Substitutions in a nanobody directed at a CXADR-like membrane protein

The target was CXADR-like membrane protein isoform X4 from Lates, with the sequence: MRHFGRLIWIVIYGISTVSCQVKVEGFISDSVLLPCIYREGPLPDQFNVHWRDKDDKIVLDINNRVQDLTTQDQVFKGRVRSFPDEYKAGNFTVVLEQARQSDSGIYECHVPKVDFQRRVQLTVAGL

The starting nanobody (VHH), numbered sequentially like the target, was: EVQLVESGGGLVQPGGSLRLSCAASGFTFRFYIMAWFRQAPGKEREFVAESYTKSYMKYGASVVGRFTMSRDDSKNTVYLQMNSLRAEDTAVYYCAARDIDDSEPPQKYWGQGTLVTVSS

The two are predicted to dock like this:
Amino acid sequence: MRHFGRLIWIVIYGISTVSCQVKVEGFISDSVLLPCIYREGPLPDQFNVHWRDKDDKIVLDINNRVQDLTTQDQVFKGRVRSFPDEYKAGNFTVVLEQARQSDSGIYECHVPKVDFQRRVQLTVAGL
Amino acid sequence: EVQLVESGGGLVQPGGSLRLSCAASGFTFRFYIMAWFRQAPGKEREFVAESYTKSYMKYGASVVGRFTMSRDDSKNTVYLQMNSLRAEDTAVYYCAARDIDDSEPPQKYWGQGTLVTVSS
């Protein structure tokens, strides 16, 4: 029953806007890519991007195509890199550096202006 | 229609260097993770390096510090500069590609491979 609204959302918005979960595997102390690419059309002149972890902590905010490190959760400070030259092409992929086993979980990239979401399941294993 | 074409393999002495190239076609290059794998006789394929955009590179532990991957999006080409080569680097080297939105692994596309032999 909690998924009823998601089914209606999928039918109304079409399959091309449905979020897919991407699986990413990494090892402790490694760097991992968390992908988020908007390919469905042009982006507006102004938009925001919100990266959140499994506990809704801020991984990275991109405010009007500029990353905002002041809102980043302390657990991610100094460990998250993005590709600013790629933002206008719709590429909001981030690198999580020095991965920890506690980083494992689902991450969500959200672009509200175009109603776009990307979910990434990260598994960080010990060596 | 997708093609990955490796080149630059050959025979080299220990301590020497080689540069491999992989030219890609048939997909939107900038959305793809490009990678190098290698397979020595009797062994499984081993991850060597991968690149996403010109500013992201990741290396396997056995080659870090000795191999450098680079990427030229304007030529749809990746390179592998192999320095301080050792006998254990002898393998067929494969270029591989996957869309960043695909789950890891397997790689979707593979080249034919180029042989690197490190021998005295």

All structures and effects on binding described here were computed rather than measured.

The first variant combined F31I in CDR1 with D99G in CDR3 and was predicted to bind worse than the starting design. Originally, F31 lay against target I37 and R39, while D99 formed a salt bridge with the same arginine. The variant could not be placed reliably on the target, so its contacts were unknown. Removing both an aromatic ring and a negative charge from around R39 was a plausible cause.

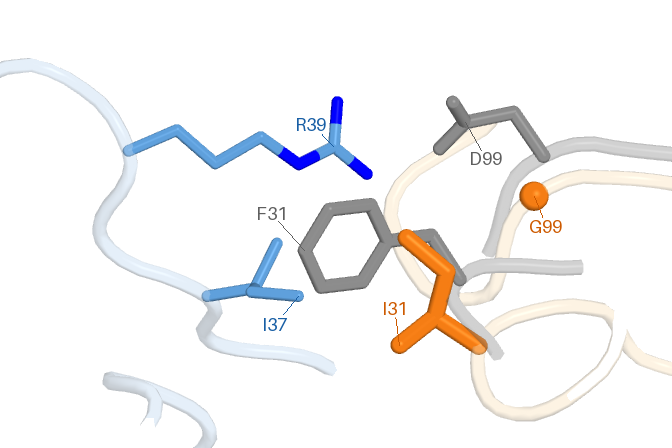
F31I and D99G near target I37 and R39, with old side chains in gray, new ones in orange and target residues in blue. Here and below, any dashes link polar atoms that lie close in one sampled model; the text goes by what most predictions agree on, which may be fewer bonds.

With D101E in CDR3, predicted binding was much stronger than for the starting design. The aspartate had formed salt bridges with target R39 and R118. Glutamate preserved these, added a hydrogen bond to the backbone of target I37 and rested against P35 and I37; binder R30 also gained contact with target A89. The extra methylene probably let the carboxylate reach the backbone without leaving the arginines. This variant became the best design so far.

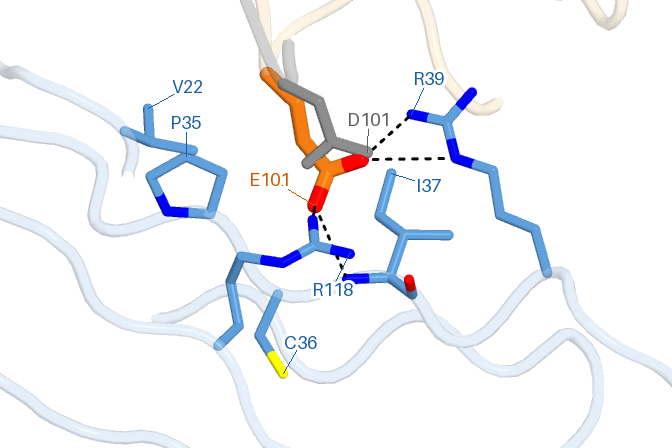
D101E among target P35, I37, R39 and R118.

Adding T53V in CDR2 and P106G in CDR3 was computed to be favorable. Valine touched target F83 and E86, as threonine had, and neither residue at position 106 made a lasting target contact. A methyl in place of a hydroxyl may have suited the F83 ring, or glycine may have relaxed the loop, but the contacts did not distinguish these possibilities. Both substitutions were carried forward.

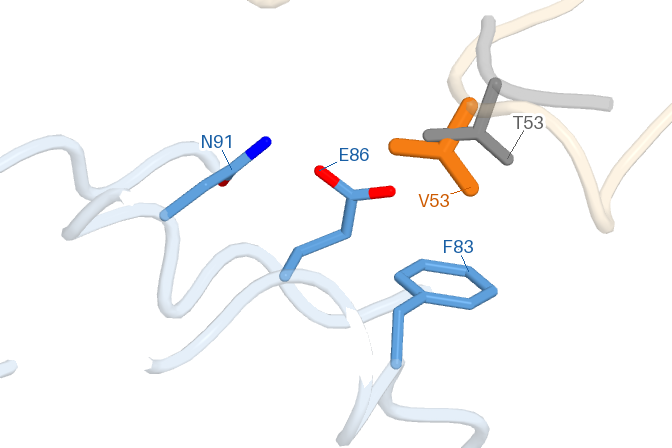
T53V beside target F83, E86 and N91.

A variant carrying K58Y in CDR2 and S103T in CDR3 greatly underperformed the best design so far in silico. K58 had paired with target D30, whereas tyrosine found no stable partner. S103 had lain against target K23 and hydrogen-bonded to its backbone, but threonine touched V22 instead. Either lost polar interaction could have contributed, and neither substitution was kept.

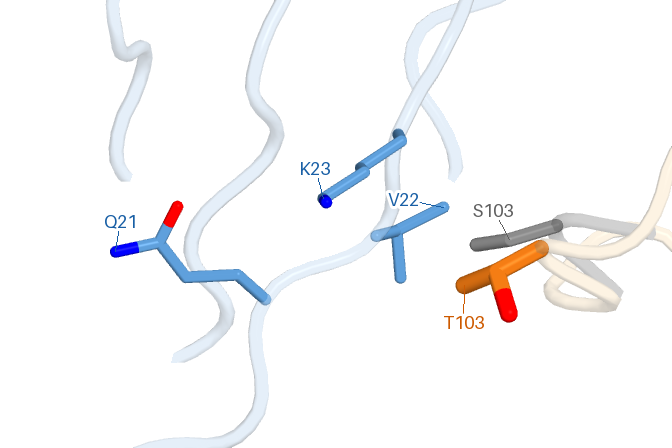
S103T beside target Q21, V22 and K23.

The adjacent CDR3 substitutions I100W and E101F weakened predicted binding. Tryptophan retained the contacts of isoleucine with target L33, P35 and T93, but not I37. Phenylalanine lay against target V22, P35, I37 and R118, yet could not reproduce the salt bridges or backbone hydrogen bond of glutamate. Elsewhere, binder R30 exchanged its salt bridge with target E86 for a hydrogen bond to the A89 backbone, and binder K58 and S103 lost their polar links to target D30 and K23. The added aromatic surface apparently did not repay these losses.

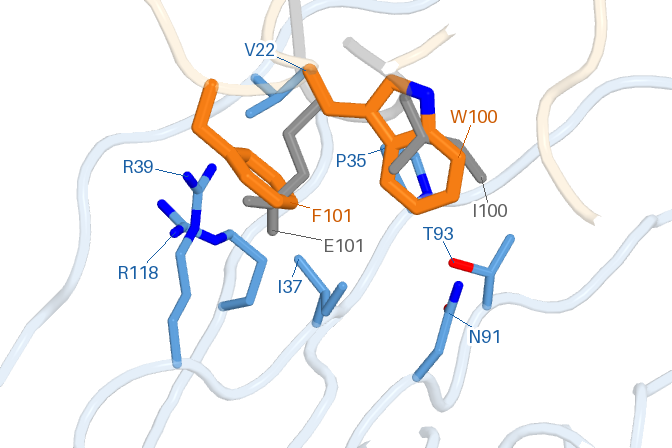
I100W and E101F among target V22, P35, I37, R39, T93 and R118.

Restoring two starting residues through V53T and E101D was computed to be highly unfavorable. Position 53 still touched target F83 and E86. Aspartate kept the salt bridges with target R39 and R118, but no longer touched I37 or bonded to its backbone. Taken with the earlier effect of D101E alone, this suggested that reach mattered at position 101 even when charge was unchanged.

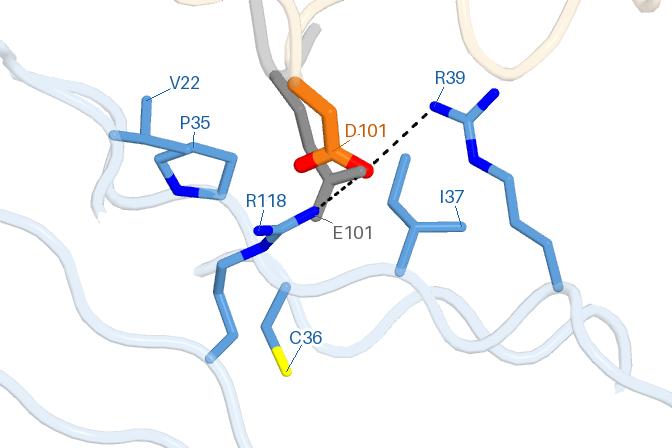
E101D among target P35, I37, R39 and R118.

The next variant, with Y52L and M57I in CDR2, was predicted to bind better. Tyrosine had contacted target L33 and V95, whereas leucine settled against L33 and F83, perhaps fitting this hydrophobic patch more closely. Position 57 had no persistent target contact before or after, although an indirect contribution could not be excluded. The gain came despite binder K58 losing its salt bridge with target D30 and binder I100 losing contact with L33. Both substitutions entered the best design so far.

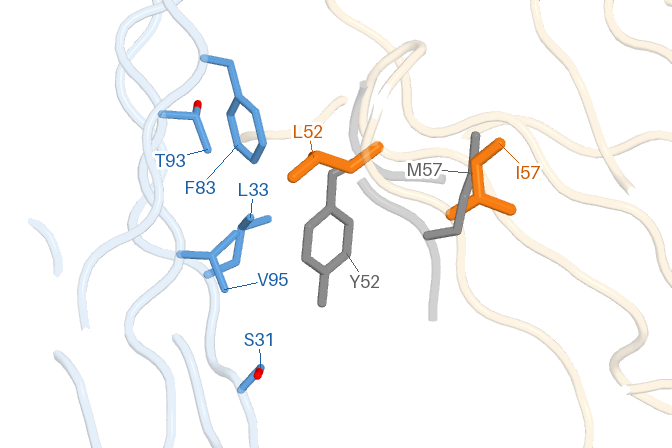
Y52L and M57I with target L33, F83, T93 and V95.

Predicted binding was much weaker when E101F was paired with S103M in CDR3. Phenylalanine spread across target V22, P35, C36, I37, R39 and R118, and binder I100 regained target L33. However, the salt bridges to the arginines and the hydrogen bond to the I37 backbone disappeared. Methionine likewise stayed against target K23 without the backbone hydrogen bond made by serine. Broad nonpolar contact seemed a poor replacement for polar pairing in this region.

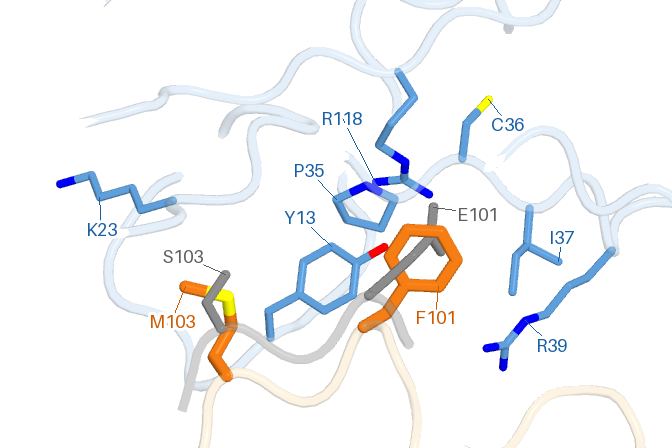
E101F and S103M with target K23, P35, I37, R39 and R118.

Together, R30Y in CDR1 and L52Q in CDR2 underperformed by a wide margin in silico. Tyrosine lay against target E86 and A89 but gave up the salt bridge between arginine and E86. Glutamine kept contact with target L33 and lost F83. Binder V53 also drew away from target E86, and binder E101 packed less against target I37, while binder I100 regained L33. The lost charge pair and a polar amide on a hydrophobic patch were both plausible penalties.

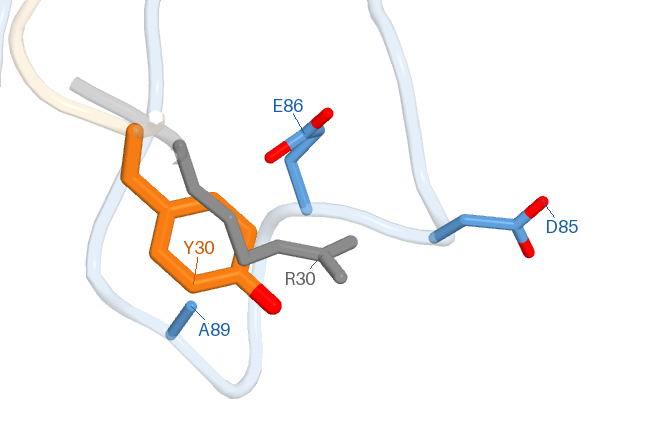
R30Y beside target D85, E86 and A89.

The single CDR2 substitution V53L gave a variant that was predicted to bind far worse. Leucine touched target F83 and E86 just as valine had, but the surrounding contacts shifted. Binder Y56 moved from target R81 to L33, and binder E101 lost target P35. Other changes looked helpful: binder K58 and I100 regained target D30 and L33, respectively, and framework D73 no longer lay near the similarly charged target E86. The contacts thus gave no clear explanation, although the longer side chain may have displaced the nanobody.

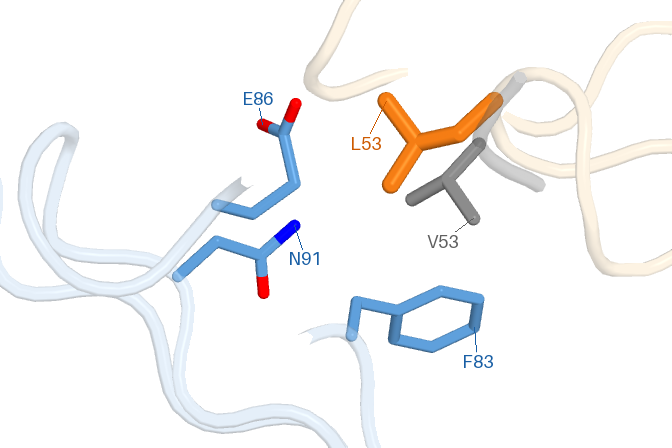
V53L beside target F83, E86 and N91.

Y56Q, also in CDR2, was computed to be strongly unfavorable. The tyrosine had rested against target R81, F83 and V95. Glutamine hydrogen-bonded to R81 and still touched F83, but no longer reached V95. Because this substitution was made alone, it suggested that the broad aromatic surface was worth more here than a new hydrogen bond, which must compete with water.

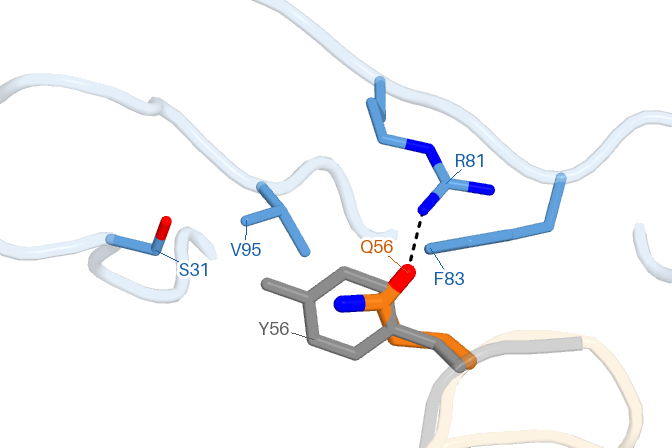
Y56Q among target S31, R81, F83 and V95.

R30K in CDR1 left predicted binding essentially unchanged. Arginine had formed a salt bridge with target E86, whereas lysine lay against A89. That particular bridge therefore appeared dispensable, at least when the positive charge remained and another contact took its place. The best design so far retained arginine.

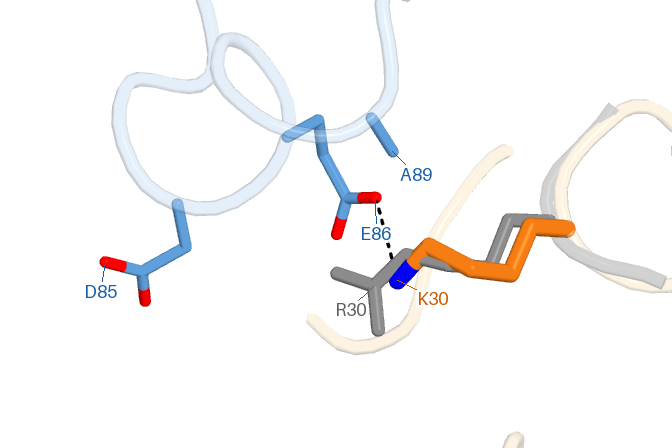
R30K beside target D85, E86 and A89.

Another CDR1 variant, I33N, underperformed in silico. The binder isoleucine had only grazed target L33, and asparagine made no sustained contact with the target. Binder I100 also lost its contact with target T93. Despite its marginal direct role, the isoleucine may have helped to position CDR3 in a way that a polar residue could not.

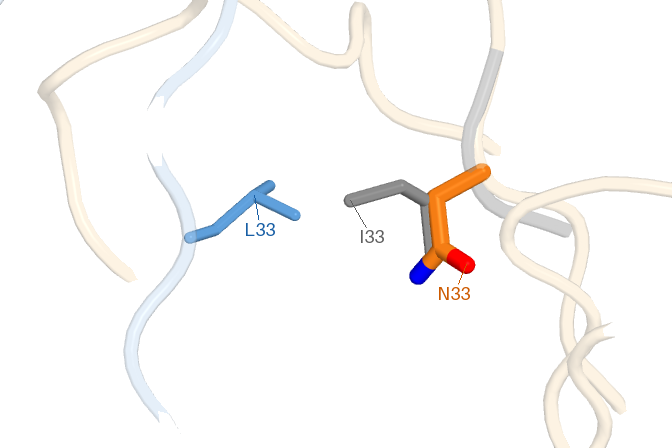
Binder substitution I33N near target L33.

Combining L52T and V53Y in CDR2 made predicted binding much weaker. Threonine reached target L33 but not F83, while tyrosine kept the contacts of valine with F83 and E86. Binder Y56 lost F83 and gained L33, and binder I100 and E101 lost target T93 and P35, respectively. A new salt bridge between binder K54 and target D85 did not compensate. Shrinking one side chain while enlarging its neighbor probably disturbed the fit well beyond CDR2.

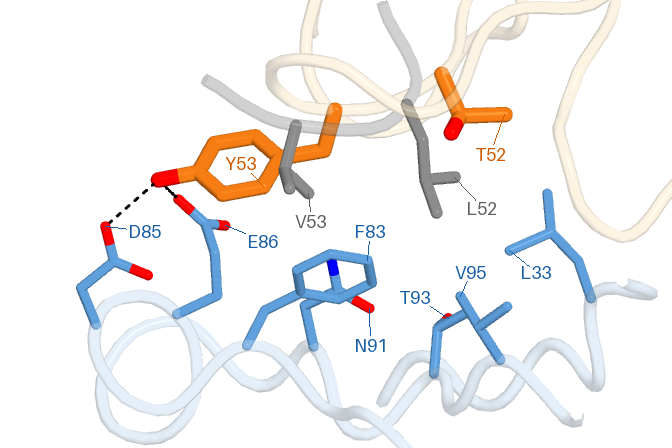
L52T and V53Y with target L33, F83, D85, E86 and T93.

The variant with V53A and Y56L in CDR2 was predicted to bind much worse. Alanine retained target F83 but lost E86, and leucine retained target V95 but lost R81 and F83. Binder L52 also parted from F83, although binder I100 regained target L33. Between them, the smaller side chains appeared to leave the surface around F83 poorly covered.

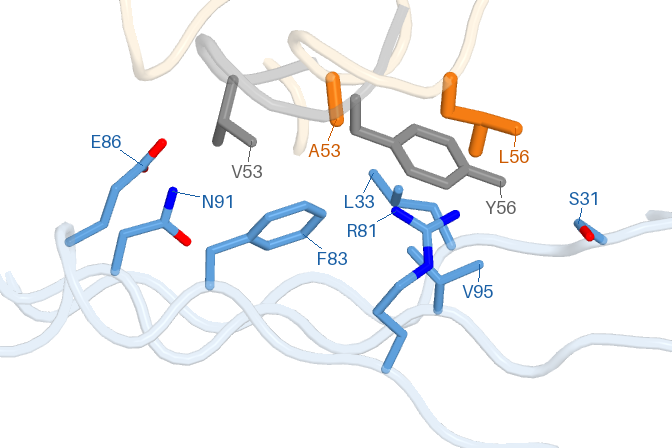
V53A and Y56L with target L33, R81, F83, E86 and V95.

In CDR3, the pair D99N and E101D was computed to be very unfavorable. Asparagine reduced the salt bridge with target R39 to a hydrogen bond. Aspartate at position 101 kept target P35 and its own bridge to R39, but lost its interactions with I37 and R118. Binder S103 also ceased to pack against target K23. Though conservative, these substitutions removed charge and reach, both of which this basic patch seemed to favor.

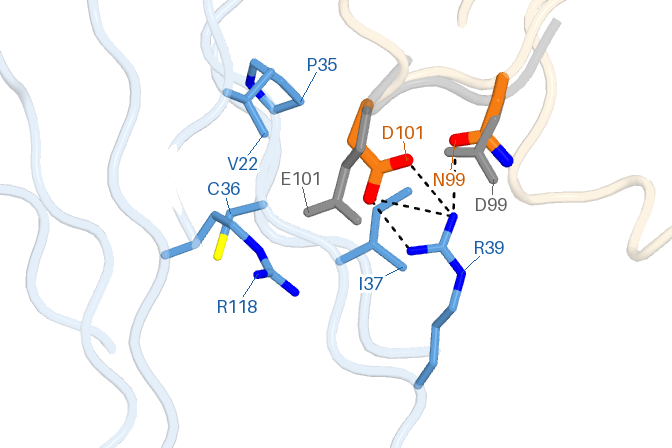
D99N and E101D among target P35, I37, R39 and R118.

Predicted binding was weaker with S55V in CDR2 and D99G in CDR3. Position 55 exchanged a backbone hydrogen bond to target R81 for nonpolar contact with F83, and glycine abolished the salt bridge from position 99 to target R39. Every variant lacking D99 had underperformed in silico, consistent with a useful charge pair, but each had carried a second substitution.

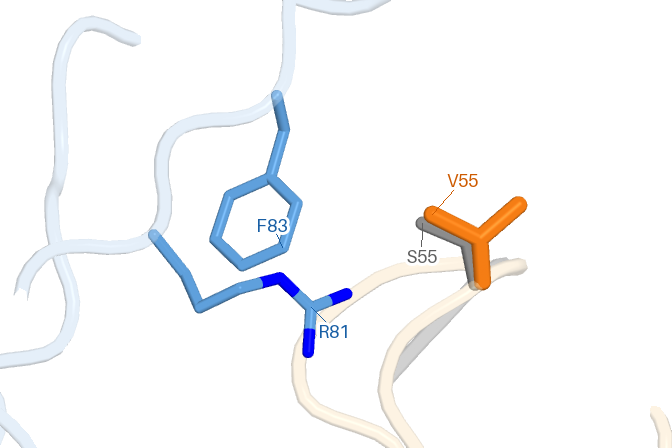
S55V beside target R81 and F83.

A variant bearing S55R in CDR2 and S103E in CDR3 underperformed the best design so far in silico. Arginine preserved the backbone hydrogen bond to target R81 and added a salt bridge with D85. Glutamate maintained the contact and hydrogen bond with target K23 and also touched V22. These contacts did not explain the outcome; desolvating and ordering long, charged side chains may have cost more than they returned.

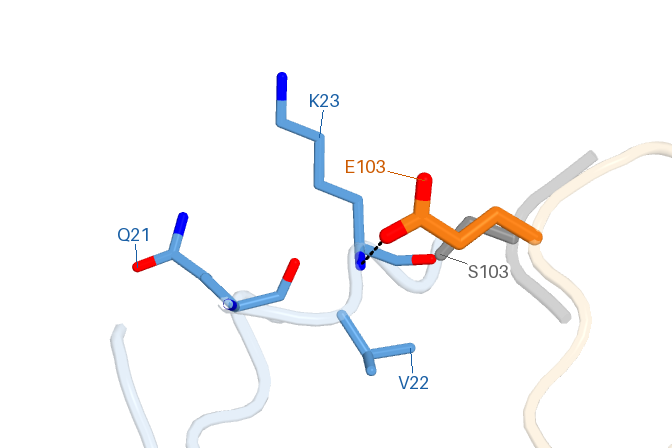
S103E beside target Q21, V22 and K23.

The best design overall carried Y52L, T53V, M57I, D101E and P106G. It was predicted to bind far better than the starting nanobody, and its interface was modelled with confidence. Its sequence was: EVQLVESGGGLVQPGGSLRLSCAASGFTFRFYIMAWFRQAPGKEREFVAESLVKSYIKYGASVVGRFTMSRDDSKNTVYLQMNSLRAEDTAVYYCAARDIEDSEPGQKYWGQGTLVTVSS

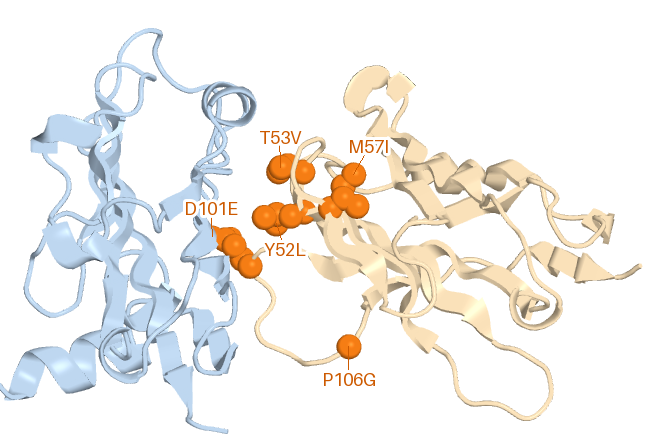
The whole final complex, with the target in pale blue, the binder in pale orange and side chains that differ from the start as orange spheres.

Taken together, the predictions favored a binder that met the basic patch at target R39 and R118 with acidic CDR3 residues. The clearest preference was for glutamate at binder position 101, long enough to engage the arginines and the target I37 backbone at once. Binder D99 and F31 also engaged R39, I100 covered target P35, I37 and T93, and the small S103 hydrogen-bonded to the target K23 backbone, although none of these was varied alone. On the hydrophobic patch at target L33, F83 and V95, the predictions favored closely sized CDR2 side chains: leucine at 52, valine at 53 and the aromatic tyrosine at 56. The first two arrived alongside I57 and G106, whose contributions remained unresolved. In CDR1, isoleucine was preferred to asparagine at 33, and arginine and lysine served about equally at 30.

The predictions argued against shortening or neutralizing binder E101, enlarging V53, placing polar or undersized side chains against target F83, and replacing the serines at binder positions 55 and 103 with bulkier residues. Additional contacts, including salt bridges, did not by themselves ensure stronger predicted binding.